Side-chain choices for an antibody Fv against PemK

This site on PemK, a growth inhibitor from Hyphomicrobiales, poses a mixed chemical problem. Hydrophobic side chains lie among charges of both signs and small polar loop residues, so a binder must cover the greasy surface while compensating the polar groups that lose their water. The structures described here, and all effects on binding, come from computer prediction and were not measured at the bench.

Target sequence: MKRGDVVIVAAQGEHGKPRPALVVQNDLIDDVDTTLVCLITTSTEISAAFRLAVAPNASNGLVDHSHVMLDKTTMVLRRKCRAVVGRLSDAQMADVDLRLAFVLGLGG

Starting Fv: VH: QVQLVQSGAEVKKPGSSVKVSCKASGGDFYAYQYSWVRQAPGQGLEYLGYIKPIYGKDRYNQKFKGRVTITADKSTSTAYMELSSLRSEDTAVYYCARVEFDRSILDPVFYWGQGTMVTVSS VL: DVVMTQSPLSLPVTLGQPASISCRSSQSLFGSNKETYLYWFQQRPGQSPRRLIYKVSNRDSGVPDRFSGSGSGTDFTLKISRVEAEDVGVYYCMQGLTTIFTFGQGTKLEIK

Co-folded model of the target and the binder:
Amino acid sequence: MKRGDVVIVAAQGEHGKPRPALVVQNDLIDDVDTTLVCLITTSTEISAAFRLAVAPNASNGLVDHSHVMLDKTTMVLRRKCRAVVGRLSDAQMADVDLRLAFVLGLGG
Amino acid sequence: QVQLVQSGAEVKKPGSSVKVSCKASGGDFYAYQYSWVRQAPGQGLEYLGYIKPIYGKDRYNQKFKGRVTITADKSTSTAYMELSSLRSEDTAVYYCARVEFDRSILDPVFYWGQGTMVTVSS
Amino acid sequence: DVVMTQSPLSLPVTLGQPASISCRSSQSLFGSNKETYLYWFQQRPGQSPRRLIYKVSNRDSGVPDRFSGSGSGTDFTLKISRVEAEDVGVYYCMQGLTTIFTFGQGTKLEIK
């Protein structure tokens, strides 16, 4: 499991629906039992610069047009990541980096 | 080691239904996509649709919408494809394929079953 | 739907000679994420399909380097630099831009 992977995360409790999420943790932080993810939603609510639209394709493992919620960074247990179903491209991850920096107030 | 073993050949009458099974071994059955592809005699490959059990989502080629149902049974590690209202042009070999993300190439890879011949004749 | 069209549909080739197969899509396979979702499959007689090339030009594990893929947008090519007897079969291009994949008609490669 690496930064940029699309993973399926078990939702809260055993009855929650599994949800796709984007791994955003630095790969150099690899000796802990948790990772940082951004949840992925099919919601079309107005979202500003902090949500990245992603069309589903063979590489990312998504089913529907989706948005990465870069304002919803969440810590999850690595064992709750049931599957790596794909990844975002390097170009998309560069865009993720810029949007995360915006959300976190980095660089200004 | 990934293995996909499909159910045996079937002979069906027009208007009936067929349900082909695809039993998977190796890995976590729930974690992978299961796709169905068919090949009529002397013809090319035609994608029918897929199921992603971990999402609980299934999607179909619109050509077959309403006639194809793809399901998965986690307890038996088996994917199924059911085709209804059979016609003679549905005579084909039906393949299941497991599609899984391969970290080493950063793209999905395909593991194919052996194929199941379905013959539709009067 | 994305329509994939292959040429030629039949390709007799002398052993040791090159072979070239063209594939055209009805729309660009270049995604907004700057990747191109074109794949090549080989189906040997009596066998299930096998992927050869992913994302235009990347060889799958175990695929000989005499196979190469190229192209962009809507026009793609699979080349075999020196055809061997084991290369007999049908070759398909496939698009992965949409979640419902579509295949070309297939190109039957035969040794003449």

Numbering runs sequentially along each chain, without an antibody scheme. Binder residues carry the label VH or VL, and unlabelled residues belong to the target.

In the starting model, CDR-H2 covers the target's I8 and V63, CDR-H1 approaches R82, and CDR-H3 lies along the strand from V84 to R87. The VL loops meet the loop from P56 to S59 and the region around S89. Each variant is built on and compared with the working design, meaning the best so far, which is initially this Fv.

With VH K52Q + VH R59N + VL Y37Q, predicted binding is reduced. In the working design, VH K52 hydrogen-bonds to the backbone of G61 and rests against V63, VH R59 forms a salt bridge with D64, and VL Y37 hydrogen-bonds to N57. The amide replacements are shorter and uncharged, so they may fail to reproduce these interactions. The variant cannot be placed reliably on the target, however, and no single substitution can be blamed. It is set aside.

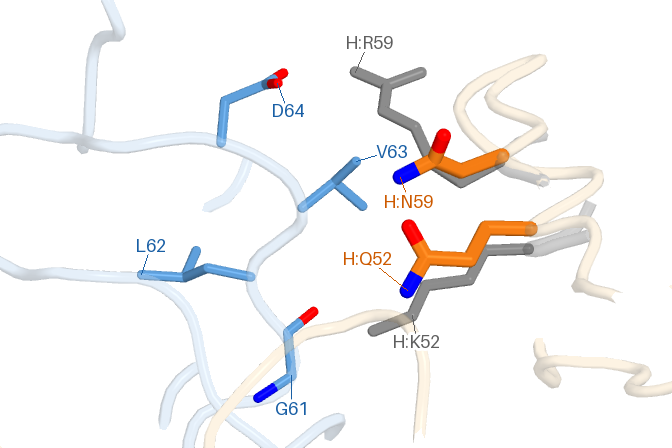
VH K52Q + VH R59N laid onto the earlier pose near G61, V63 and D64, with old side chains gray, new ones orange and target residues blue. Each close-up shows one of several predicted models, with close polar atoms joined by dashes; only those that persist from model to model count as bonds in the text.

VH Y30S + VH Y55M gives much higher predicted affinity. The CDR-H1 tyrosine only grazes R82, and the serine replacing it has no persistent contact. In CDR-H2, methionine keeps the tyrosine's packing against I8 and V63 while giving up P20. A flexible hydrophobic side chain may fit this patch more comfortably than a rigid ring, but the contacts do not explain so large a gain or show which substitution supplies it. Both enter the working design.

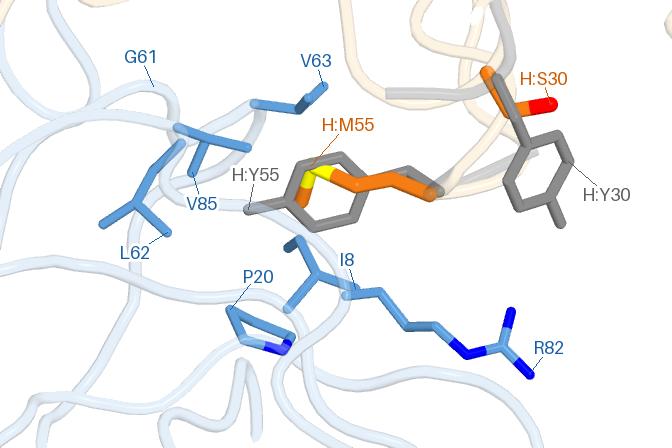
VH Y30S + VH Y55M with target residues including I8, P20, V63 and R82.

The pair VH A31L + VL N33I is computed to be strongly unfavorable. VH A31 sits at the edge of A83 and V85, while VL N33, in CDR-L1, lies against S89 and Q92 and makes a backbone hydrogen bond to S89. A branched hydrocarbon may suit those polar neighbors poorly, though without a dependable model of the complex the VH leucine is also a suspect.

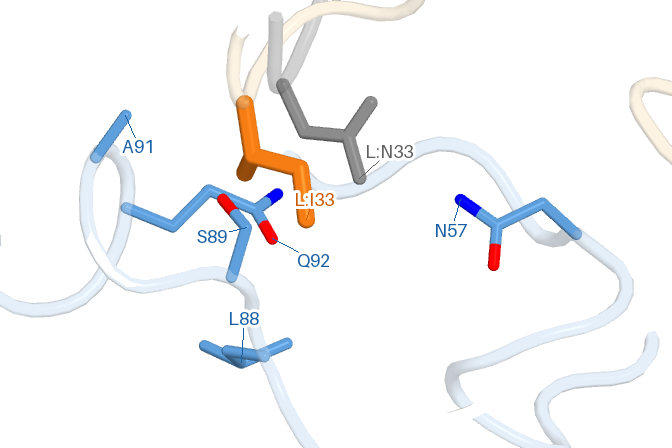
VL N33I superimposed on the earlier pose beside N57, S89 and Q92.

When VH R103V is made alone, predicted binding is greatly reduced. This CDR-H3 arginine packs against K2 and forms a salt bridge with D5, although it also sits near the positive charge of R87. Valine holds no lasting contact, and elsewhere VH Y50 loses its packing on V63. Reaching the target here appears to be worth more than relieving the repulsion.

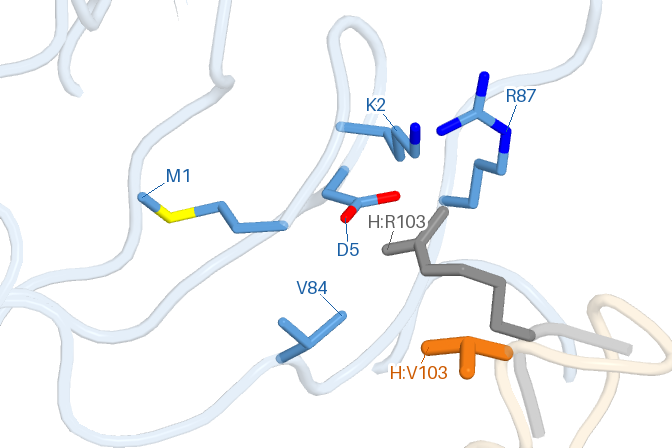
VH R103V shown with the target's K2, D5 and R87.

For VH A31L + VL N33L, predicted affinity is far lower, and no reliable pose emerges. Leucine resembles asparagine in shape more than isoleucine does, but it too lacks the amide next to S89 and Q92. That fits a preference for polarity at VL position 33. Because both hydrophobic replacements come with VH A31L, though, the two positions remain confounded.

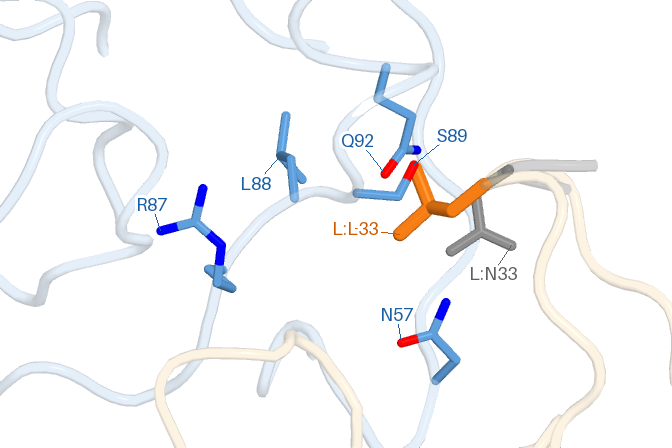
VL N33L placed on the earlier pose among N57, S89 and Q92.

Combining VH K52N + VL Y37T + VL G96K sharply reduces predicted binding. The first two substitutions shorten side chains that hydrogen-bond to G61 and N57. VL G96, in CDR-L3, makes a backbone-to-backbone hydrogen bond with A58, and so close an approach may leave no room for lysine. The variant's placement is uncertain, so these are inferences from the old contacts. The working design stays as it is.

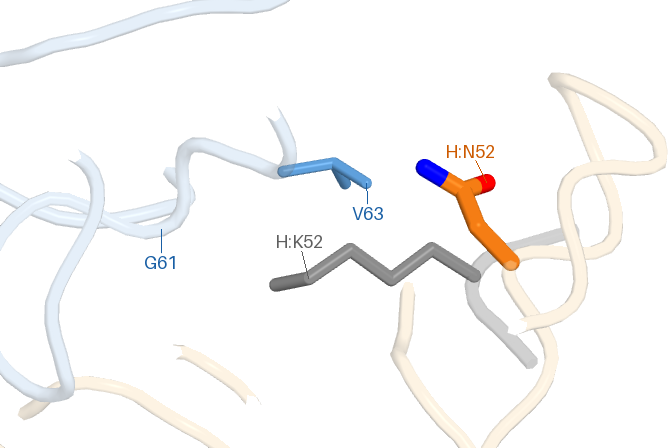
VH K52N overlaid on the earlier pose next to G61 and V63.

VH F101V + VH R103S + VL Y37F is computed to be unfavorable. VH F101 spans V84, V85, G86 and R87, whereas valine covers only V85 and G86. Serine at VH 103 merely brushes K2 and R87 and has no bond to D5. Phenylalanine at VL 37 still lies against N57 but lacks the hydroxyl for a hydrogen bond. Each substitution removes something, and their costs cannot be separated.

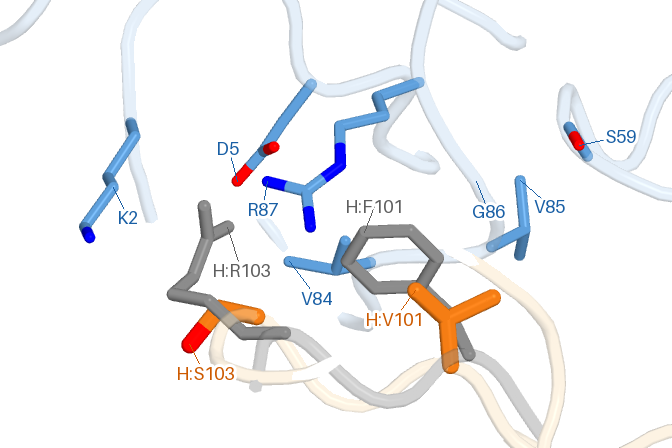
VH F101V + VH R103S with K2, D5 and the strand from V84 to R87.

VH P108L leaves predicted binding essentially unchanged. Leucine rests on A58, as this CDR-H3 proline does. Around it, S59 trades a hydrogen bond with VH D107 for one with VL Y37, and packing is lost between VL N33 and S89 and between VL F101 and A58. The interface seems to absorb the larger residue without net benefit, and proline is retained.

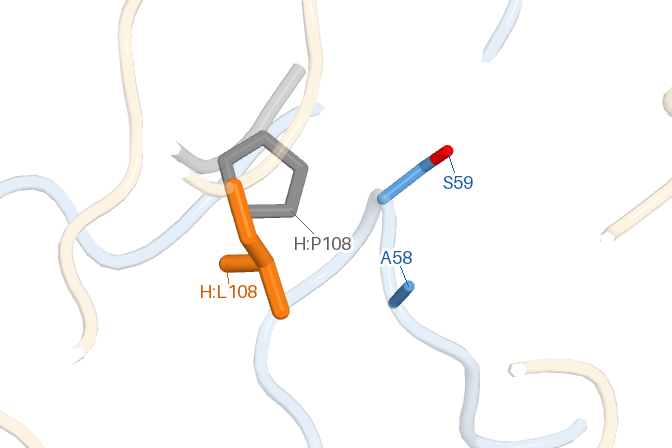
VH P108L beside the target's A58 and S59.

With VH D28S + VH R103L, predicted affinity is much lower. VH D28 makes only glancing contact with R82 in the current working design, while VH R103 pairs with D5. Leucine, like valine, offers that carboxylate no partner, which could account for the loss. The modelled pose is unreliable, and removing the aspartate may contribute too.

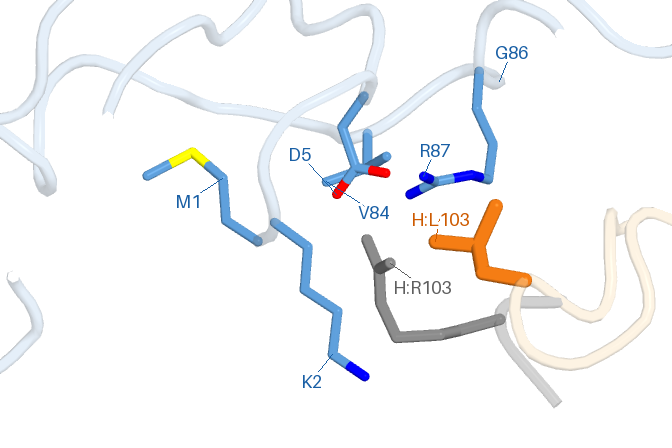
VH R103L in the neighborhood of K2, D5 and R87.

The variant VH R103G + VL E35D also has reduced predicted binding. Glycine gives up the contacts with K2 and D5. In CDR-L1, the glutamate lies against S89, but the shorter aspartate only skims S59. The hydrogen bond from VH D107 to S59 and the packing of VL F101 on A58 disappear as well, so the cost may be spread across several loops. Neither substitution is kept.

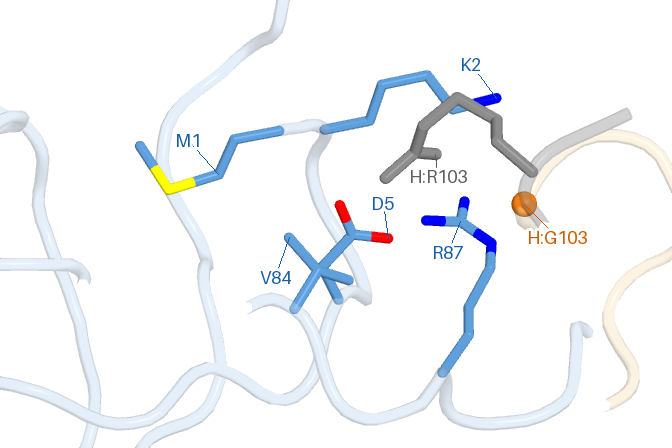
VH R103G with target residues including K2, D5 and R87.

With VH A31I, predicted binding is improved. Alanine scarcely reaches A83 and V85, whereas isoleucine packs against A83, probably burying more hydrophobic surface on that strand. This position can therefore accept a larger residue. That shifts suspicion in the VH A31L pairs toward VL 33, although leucine and isoleucine need not fit alike. VH A31I joins the working design.

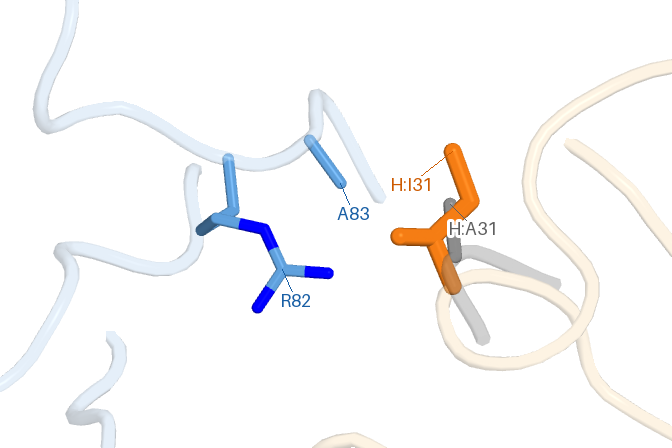
VH A31I next to the target's R82 and A83.

VH D28G is computed to be highly unfavorable. In the updated working design, this CDR-H1 aspartate forms a salt bridge with R82. Glycine removes the charge and may also loosen the loop. With no trustworthy pose for the variant, those explanations cannot be told apart, and the aspartate stays.

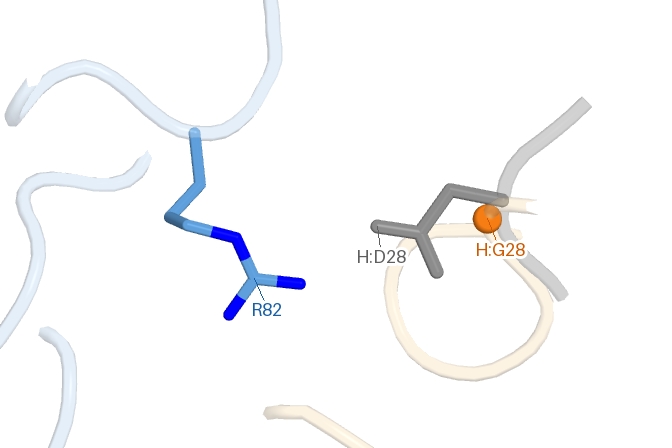
VH D28G laid onto the earlier pose beside R82.

For VH P108Y + VL T99Y, predicted binding is greatly reduced. The VH proline sits against A58 and S59, and the threonine of CDR-L3 against P56. Two added aromatic rings may crowd this one target loop, but the complex is too uncertain to demonstrate a clash or assign it to either ring.

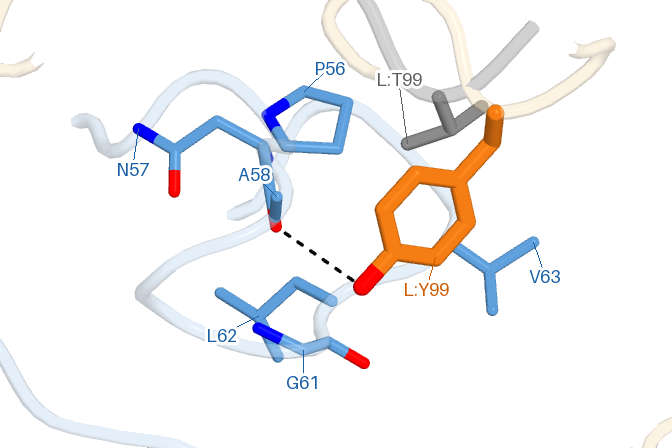
VL T99Y with target loop residues including P56, N57 and A58.

VH G56D + VH R103Q + VL N33D yields higher predicted affinity. VH position 56, in CDR-H2, has no stable target contact before or after. Glutamine at VH 103 replaces the salt bridge to D5 with a hydrogen bond and loses the packing on K2, but it no longer puts a positive charge near R87. Unlike valine, leucine, serine or glycine, it is both long and polar, which may let it keep D5 engaged without the repulsion. VL D33 preserves the contacts with S89 and Q92 and adds a hydrogen bond to N57. The gain belongs to the set, and all three are carried forward.

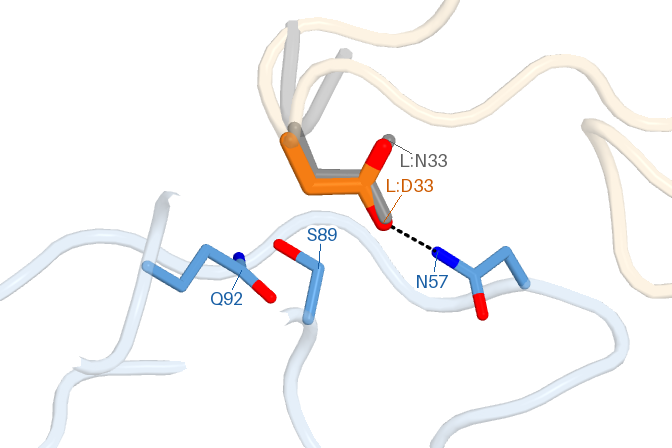
VL N33D with the target's N57, S89 and Q92.

VH K52W lowers predicted affinity. Tryptophan spreads over I8, G61, V63 and V85, and VH M55 gains contact with P18. However, the lysine's hydrogen bond to the G61 backbone is lost, as is one that VH S30 makes to R82 in the working design. The extra packing apparently fails to repay those polar interactions, so lysine remains.

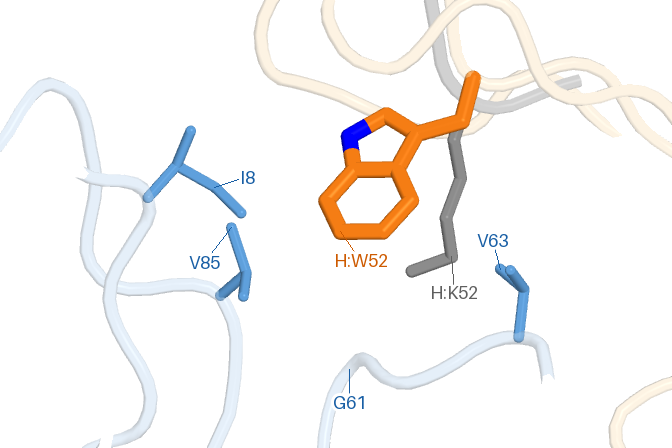
VH K52W among I8, G61, V63 and V85.

The best design overall carries VH Y30S + VH A31I + VH Y55M + VH G56D + VH R103Q + VL N33D. Its predicted binding is much improved over the start, and its interface is modelled with confidence.

Final Fv: VH: QVQLVQSGAEVKKPGSSVKVSCKASGGDFSIYQYSWVRQAPGQGLEYLGYIKPIMDKDRYNQKFKGRVTITADKSTSTAYMELSSLRSEDTAVYYCARVEFDQSILDPVFYWGQGTMVTVSS VL: DVVMTQSPLSLPVTLGQPASISCRSSQSLFGSDKETYLYWFQQRPGQSPRRLIYKVSNRDSGVPDRFSGSGSGTDFTLKISRVEAEDVGVYYCMQGLTTIFTFGQGTKLEIK

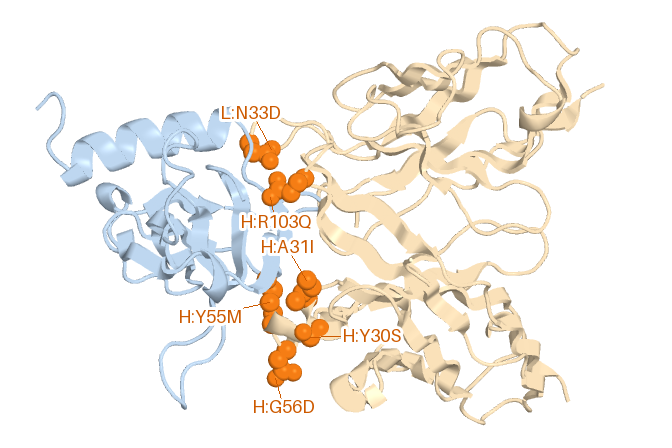
The whole final complex, with the target pale blue, the binder pale orange and side chains that differ from the start as orange spheres.

Against this target, the predictions favor hydrophobic side chains where the surface is itself nonpolar: VH I54 and VH M55 over I8, VH I31 against A83, and the broad ring of VH F101 along V84 to R87. Around them, they favor matched polar partners: an acid at VH 28 for R82, lysine at VH 52 for the G61 backbone, and a long hydrogen-bond donor such as glutamine at VH 103 for D5. With less certainty, since these positions change only in combinations, they also favor a small polar residue at VH 30, a base at VH 59 for D64, and aspartate at VL 33 and tyrosine at VL 37 for N57.

The predictions argue against short or purely hydrophobic residues at VH 103 and against trading a hydrogen bond for bulk at VH 52. More tentatively, they disfavor hydrocarbon side chains at VL 33 and large additions beside the P56 to S59 loop, where compact VL G96, VL T99 and VH P108 let the binder lie close.